The target is a Mesonia ferredoxin subunit of a nitrite reductase or ring-hydroxylating dioxygenase: MMNRYFTALVSILLLIACSSDNINQNNPYLLDVNVSFTVNTSLPQYTSLNFPSDPVYVSNYGNGGIVIINTGSGYVAWDATDPNHIRNTDCTSMSINGLTLVCSCEDNTYDLFTGNFIKGDELEYTLYNYRVTEVGEGVLKVSNN

The starting design is a 66-residue minibinder: WRRLQRRRQRRIRQQPLQYMIQFFQQLQQQLAQGGGLSEAEKEQIRQRIQRVEQKIQQLRQIIAAV

Computed backbone of the complex, before any changes:
Amino acid sequence: MMNRYFTALVSILLLIACSSDNINQNNPYLLDVNVSFTVNTSLPQYTSLNFPSDPVYVSNYGNGGIVIINTGSGYVAWDATDPNHIRNTDCTSMSINGLTLVCSCEDNTYDLFTGNFIKGDELEYTLYNYRVTEVGEGVLKVSNN
Amino acid sequence: WRRLQRRRQRRIRQQPLQYMIQFFQQLQQQLAQGGGLSEAEKEQIRQRIQRVEQKIQQLRQIIAAV
Repeated sequence: MMNRYFTALVSILLLIACSSDNINQNNPYLLDVNVSFTVNTSLPQYTSLNFPSDPVYVSNYGNGGIVIINTGSGYVAWDATDPNHIRNTDCTSMSINGLTLVCSCEDNTYDLFTGNFIKGDELEYTLYNYRVTEVGEGVLKVSNN
Repeated sequence: WRRLQRRRQRRIRQQPLQYMIQFFQQLQQQLAQGGGLSEAEKEQIRQRIQRVEQKIQQLRQIIAAV
């Protein structure tokens, strides 16, 4: 009896510990778009990335552009497209509202530090994540490959 | 489990909250020591303080709701 409960508990913990927090799995609402570009934080449009305050939107990459935020200890980047419905002409990308992304069509709301949804009905997917690495002094590479 | 997930989500947000508070305090110190700053520079710092404070409040509300 104890072995069954222990095995079941270990299996549940292993599923949780599979690092599913970074879920860039197949998503029926997002296109598979290869992203690899750099951002220079010395440029006026990107200087806010030197401080943990203002996220930056970068157009023309990913599905609906990419949002980058300085966490104080590093950077995170997300696709600005709502991962929980089909992208259309009225809902091409979400809007930054302070530290969140908000879909104007359905008010789905996501936190920029975790990518997790904080408002919405029956949401399945978190924000699509892009890797951010520093490849030079003040130069960030944003990629998904 | 959801409770472990909630604790992890809270902890992930606490770190940037602390950095944002430190940044807010640095801006307040710059303004208080502002002998070499123009009035335009002081106003830019005041606006930045206000924006960071609003984001700190927003993040605290997000953490409390999780």

The site is mostly loops. The binder's first helix lies against target Phe51, Pro52, Thr71 to Ser73, Asp111, Phe113 and Thr114, while its second meets target Phe51, Ser53, Asp54, Asn97 to Leu99, Phe113 and Ile118. Every structure and binding effect described here is predicted by computation, not measured. Mutations are always in the binder, and each variant is made from and compared with the current lead, initially the starting design.

Q: What does Gln15Thr do in the first helix?

A: Predicted affinity falls sharply, and no reliable binding pose emerges. Gln15 only grazes target Ser73, so contacts explain little. Threonine's branched side chain may suit the helix poorly.

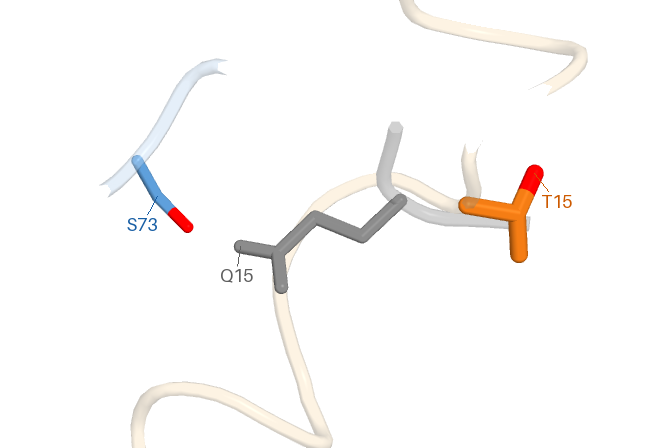
Gln15Thr overlaid on the earlier pose near target Ser73, with the old side chain gray, the new one orange and target residues blue. Throughout, dashed lines are the polar contacts of just the one model drawn; some don't hold up in repeat predictions, and the text doesn't count them.

Q: What about Gln15Asn, Arg48Met and Gln58Leu together?

A: Predicted affinity falls steeply, leaving the binder's placement uncertain. In the current lead, Arg48 rests on target Phe51, and Gln58 hydrogen-bonds to the backbone of target Asn97 and Leu99. A leucine side chain cannot make those bonds, though any of the mutations could be responsible.

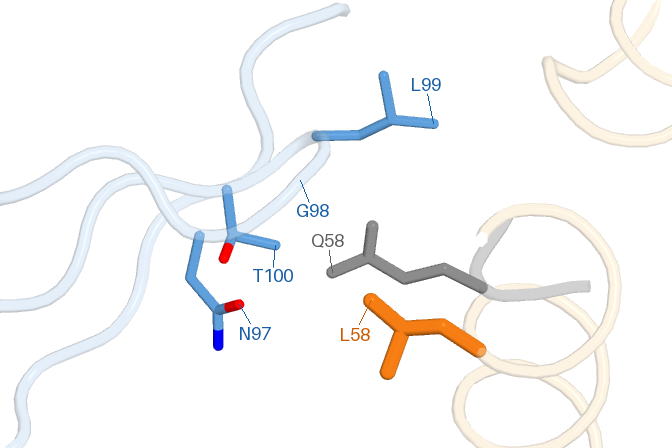
Gln58Leu overlaid on the earlier pose beside target Asn97 to Thr100.

Q: How does Ile62Val, in the second helix, fare?

A: It brings a large fall in predicted affinity, with no dependable pose. Ile62 makes a hydrophobic contact with target Ile118, which valine, one carbon smaller, may struggle to maintain.

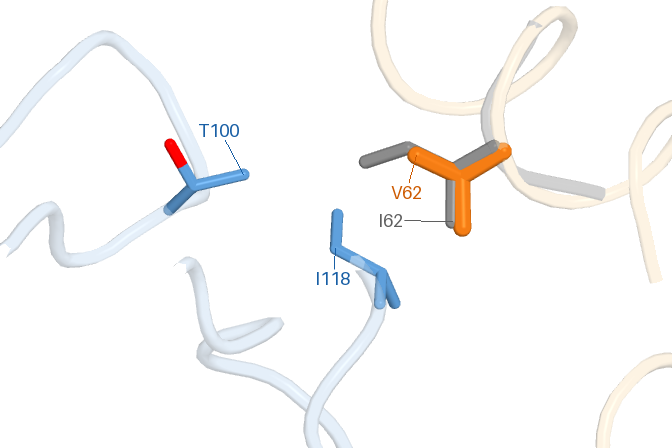
Ile62Val overlaid on the earlier pose near target Thr100 and Ile118.

Q: What follows from Arg13His with Val52Ala?

A: Predicted affinity falls a long way, and the complex is poorly defined. Arg13 forms a salt bridge with target Asp111 and a hydrogen bond with target Thr114, whereas Val52 merely brushes target Ser53. The shorter, mostly neutral histidine is the likelier cause, but it is not tested alone.

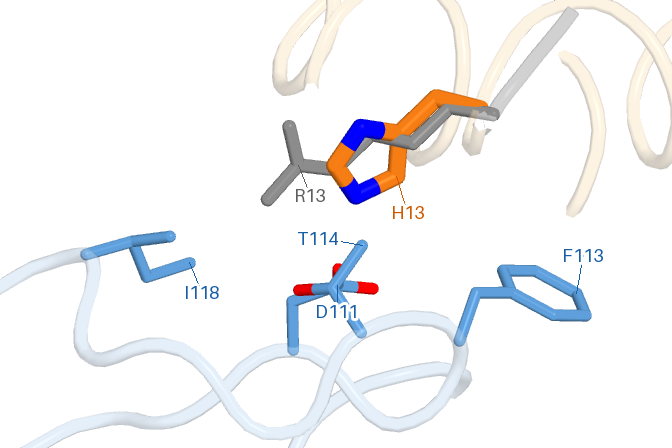
Arg13His overlaid on the earlier pose by target Asp111, Phe113 and Thr114.

Q: And Arg13Pro with Tyr19Ser?

A: Predicted affinity falls heavily, with no clear binding arrangement. Proline removes the charge facing target Asp111 and may distort the helix, while serine gives up the ring that lies against target Gly72 and Ser73. Their effects cannot be separated.

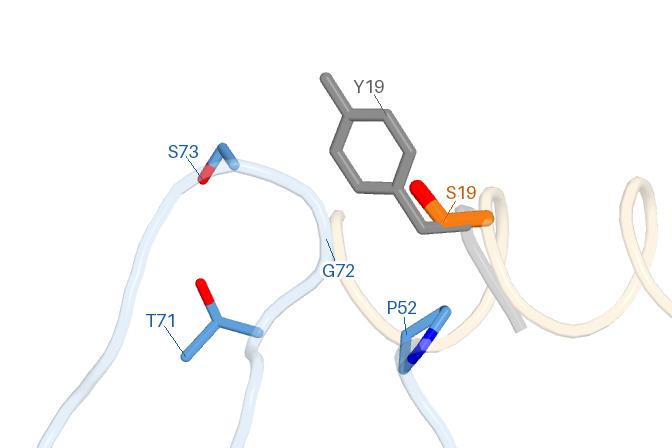
Tyr19Ser overlaid on the earlier pose near target Pro52 and Thr71 to Ser73.

Q: What does Gln15Glu do?

A: Predicted affinity stays about level, so the mutation is not kept. A glancing contact with target Ser73 becomes a hydrogen bond, which may be worth little more than bonding to water at the interface's edge.

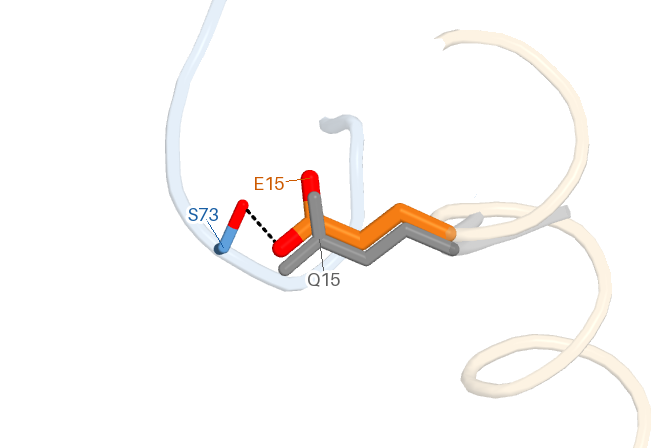
Gln15Glu beside target Ser73.

Q: What happens with Arg48Leu?

A: Predicted affinity falls sharply, and the binder cannot be placed reliably. Hydrophobicity alone seems insufficient beside target Phe51. Arginine's reach and flat, positively charged tip may suit that aromatic ring better.

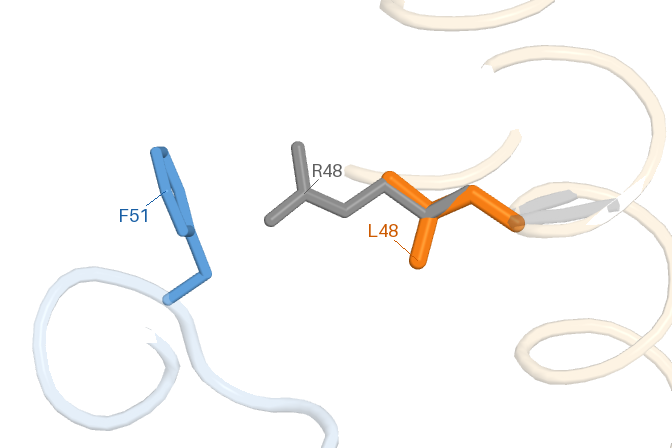
Arg48Leu overlaid on the earlier pose beside target Phe51.

Q: How does Gln9Asn, early in the first helix, compare?

A: Predicted affinity rises, and this variant becomes the current lead. The shorter amide still touches target Thr114 but loses its hydrogen bond there, while binder Ile12 gains contact with target Phe113. That hydrophobic contact may outweigh the lost bond.

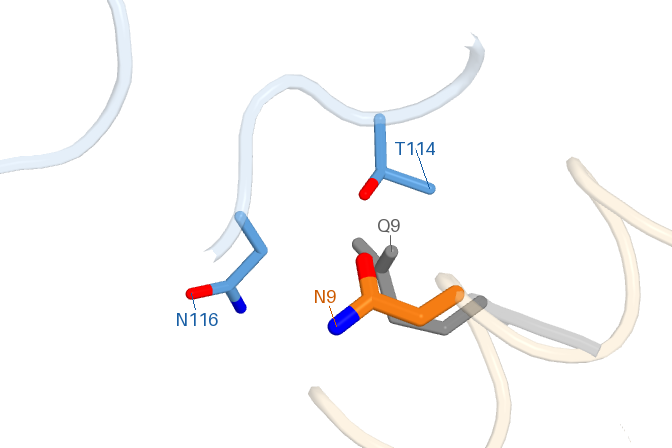
Gln9Asn with target Thr114 and Asn116.

Q: What comes of Tyr19Phe, Met20Phe and Phe23Lys?

A: There is a steep fall in predicted affinity and no trustworthy pose. In the current lead, all three positions touch target Pro52, and Phe23 also meets target Phe51. A charge on this nonpolar patch, or crowding at binder position 20, could explain the result.

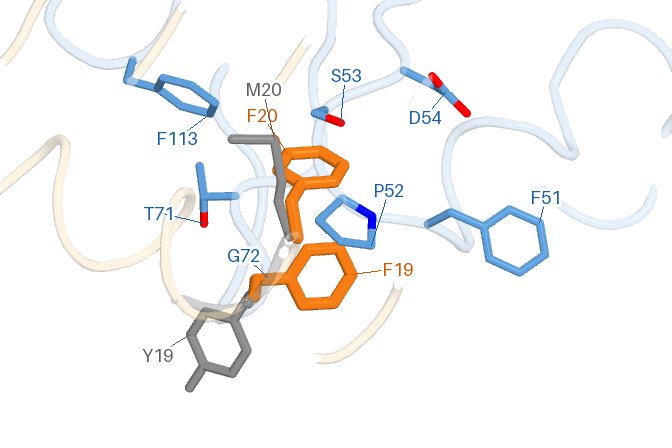
Tyr19Phe and Met20Phe overlaid on the earlier pose near target Pro52, Ser53, Gly72 and Phe113.

Q: What is the effect of Pro16Val?

A: Predicted affinity rises greatly, and the mutation is carried forward. Valine keeps proline's contacts with target Thr71 and Phe113 and restores a backbone hydrogen-bond donor, which may let the helix settle better. Elsewhere, binder Val66 reaches target Ile118, while binder Tyr19 and Leu59 leave target Pro52 and Leu99, respectively.

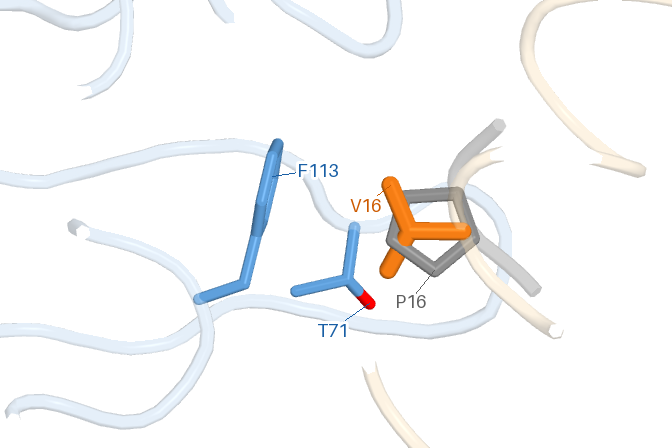
Pro16Val with target Thr71 and Phe113.

Q: What does Asn9Leu do?

A: Predicted affinity falls. Leucine touches target Asn116 as well as Thr114, but binder Ile12 loses target Phe113. This supports the idea that position 9 matters partly through how Ile12 sits.

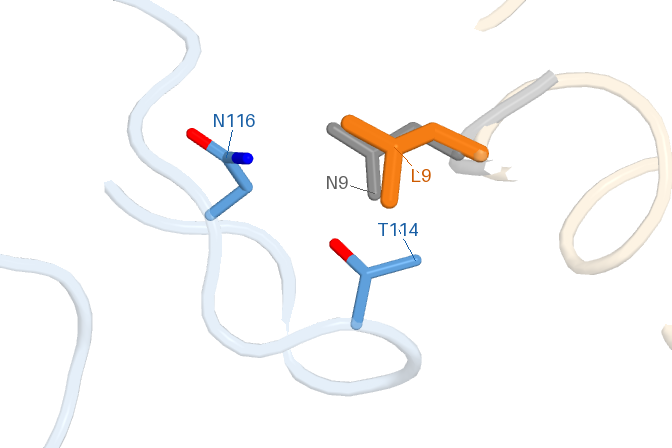
Asn9Leu with target Thr114 and Asn116.

Q: And Asn9Leu combined with Arg13Asn?

A: The fall in predicted affinity is large, and no convincing pose remains. Since Asn9Leu alone costs less, Arg13Asn appears to add harm, probably because a short, neutral side chain cannot form the salt bridge with target Asp111.

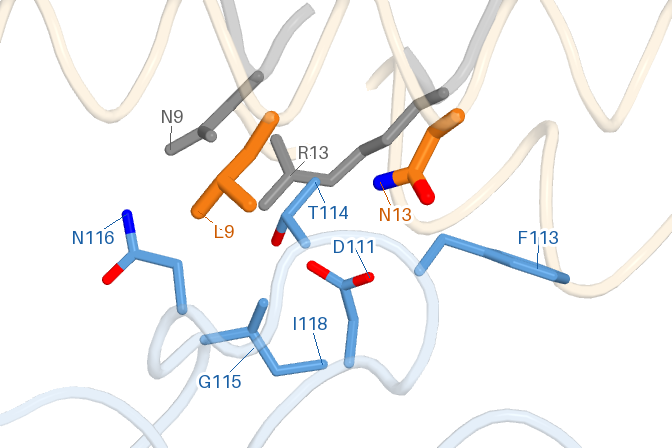
Arg13Asn and Asn9Leu overlaid on the earlier pose near target Asp111, Thr114 and Asn116.

Q: How do Ile12Gln, Val16Leu and Phe23Leu fare together?

A: Predicted affinity falls far, and the binding geometry is uncertain. Ile12 and Val16 both lean on target Phe113, and Phe23 covers target Phe51 and Pro52. Added polarity or altered shape may spoil these fits, with no single mutation identifiable as the cause.

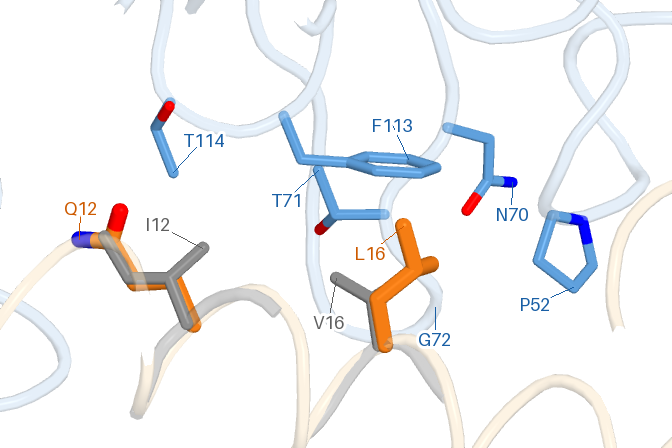
Val16Leu and Ile12Gln overlaid on the earlier pose near target Thr71, Phe113 and Thr114.

Q: What about Met20Ile, Arg51Lys and Lys55Arg?

A: Predicted affinity rises, and all three enter the current lead. Ile20 keeps the contact with target Ser53 and adds target Phe113. Lys51 forms a salt bridge with target Asp54, where Arg51 had no lasting contact. Arg55 gives up Lys55's bridge to that aspartate but retains the backbone hydrogen bond to target Ser53 and contact with target Gly98 and Leu99. The gain belongs to the set.

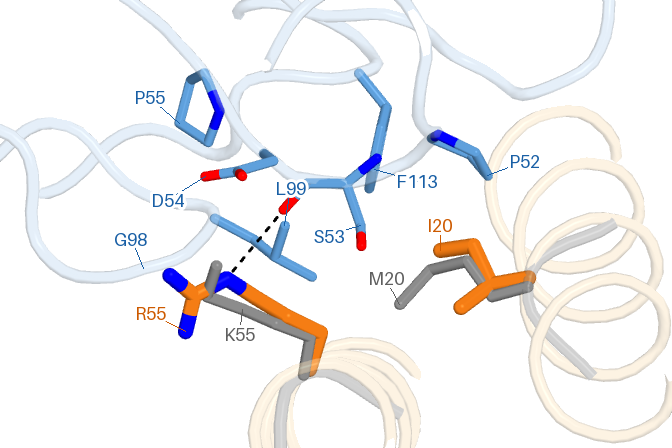
Lys55Arg and Met20Ile with target Ser53, Asp54, Leu99 and Phe113.

Q: What happens with Glu53Gln in the second helix?

A: Predicted affinity is essentially unchanged, and the current lead stays. Neither side chain makes sustained contact with the target, which probably explains why removing the charge matters little.

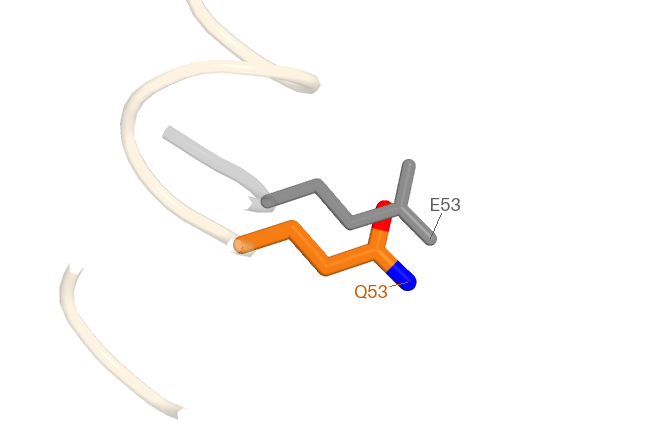
Glu53Gln, with no target residue close enough to draw.

Q: What do Asn9Thr, Lys51Asn and Arg55Leu do?

A: Predicted affinity falls sharply. Asn51 loses the salt bridge to target Asp54, and Leu55 keeps its neighbors but loses the hydrogen bond to target Ser53. Binder Ile12, Arg13 and Gln58 also lose packing against target Phe113, Thr114 and Gly98, respectively. A new hydrogen bond from Thr9 to target Asn116 and renewed contact between binder Leu59 and target Leu99 apparently cannot compensate.

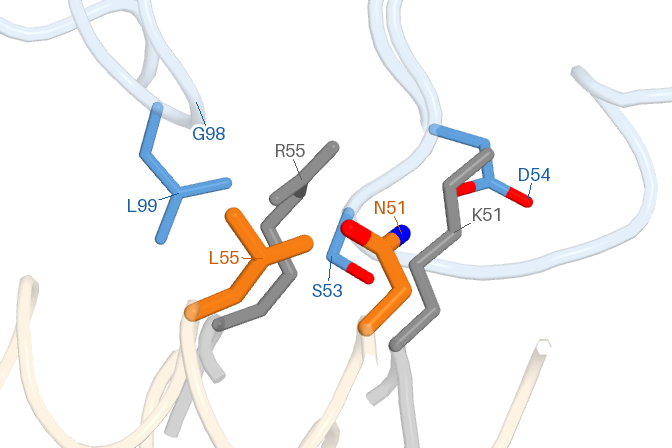
Arg55Leu and Lys51Asn with target Ser53, Asp54, Gly98 and Leu99.

Q: How does Arg48Asp with Lys51Tyr compare?

A: Predicted affinity falls far below that of the current lead, without a settled pose. The pair removes positive charges beside target Phe51 and Asp54, including the latter's salt-bridge partner. The new aspartate may also repel target Asp54.

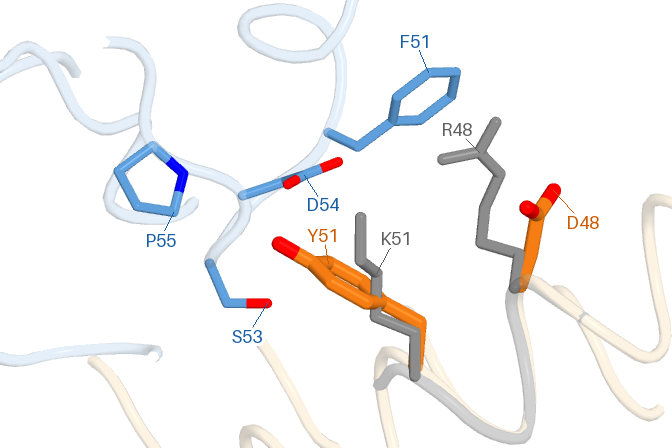
Lys51Tyr and Arg48Asp overlaid on the earlier pose near target Phe51 and Asp54.

Q: What is the effect of Gln15Arg?

A: Predicted affinity holds about steady, and the mutation is set aside. Neither residue engages the target consistently. Glutamine, glutamate and arginine all suit helices, so that property may matter more than charge here.

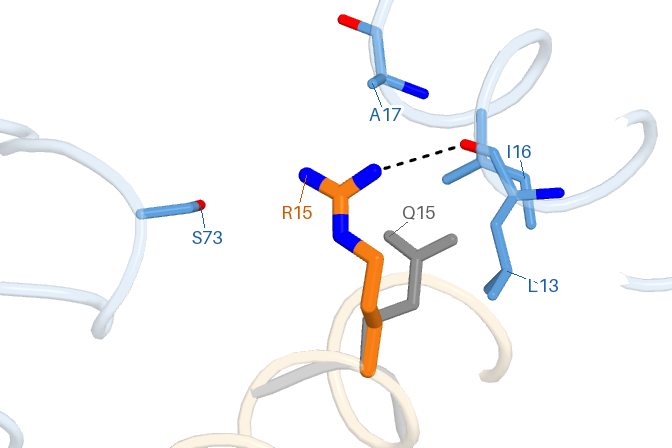
Gln15Arg, with the old binder overlaid on the new pose, near target Leu13, Ile16, Ala17 and Ser73.

Q: What comes of Tyr19Asn with Val52Thr?

A: Predicted affinity rises, and both are kept. Asn19 stays against target Gly72, trading contact with target Ser73 for a hydrogen bond to the backbone of target Thr71, which binder Val16 no longer touches. Binder position 52 has no persistent contact before or after, so the new bond is a plausible cause, though not an isolated one.

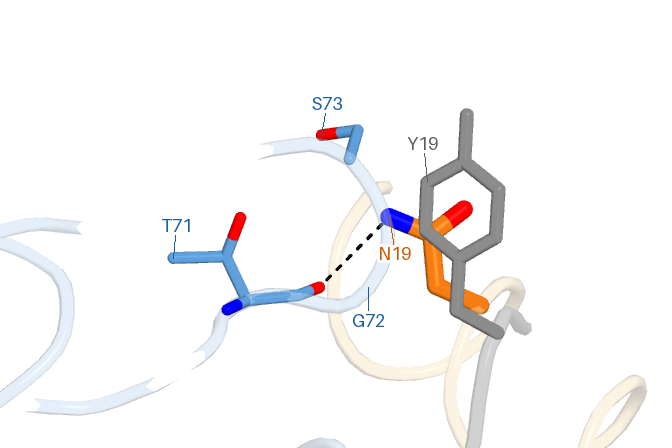
Tyr19Asn with target Thr71, Gly72 and Ser73.

The best design overall carries Gln9Asn, Pro16Val, Tyr19Asn, Met20Ile, Arg51Lys, Val52Thr and Lys55Arg. Its predicted affinity is far above that of the start, and its interface is modelled with confidence.

Its sequence is: WRRLQRRRNRRIRQQVLQNIIQFFQQLQQQLAQGGGLSEAEKEQIRQRIQKTEQRIQQLRQIIAAV

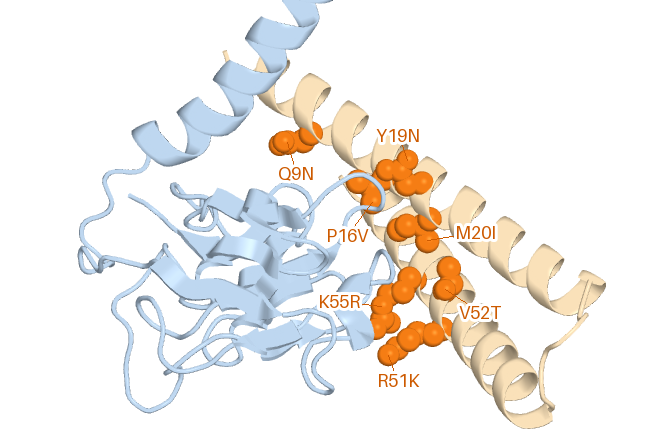
The final complex, with the target pale blue, the binder pale orange and side chains that differ from the start as orange spheres.

Against this target, the predictions favor nonpolar contacts bordered by charge pairs and hydrogen bonds. Binder Ile12, Val16, Ile20 and Leu59 gather around target Phe113, binder Phe23 covers target Phe51 and Pro52, and binder Ile62 and Val66 meet target Ile118. Long, positive side chains suit the acidic spots: binder Arg13 pairs with target Asp111, and binder Arg48 and Lys51 with target Asp54, with Arg48 also lying on target Phe51. Binder Asn19, Arg55 and Gln58 supply hydrogen bonds to the target's loop backbone, and asparagine does best of the residues tried at binder position 9.

The predictions disfavor proline at binder position 16, threonine at 15, leucine at 9 or 48, and valine at 62. Variants replacing binder Arg13, Phe23, Lys51 or Gln58 also fare poorly, although that evidence comes from combined mutations.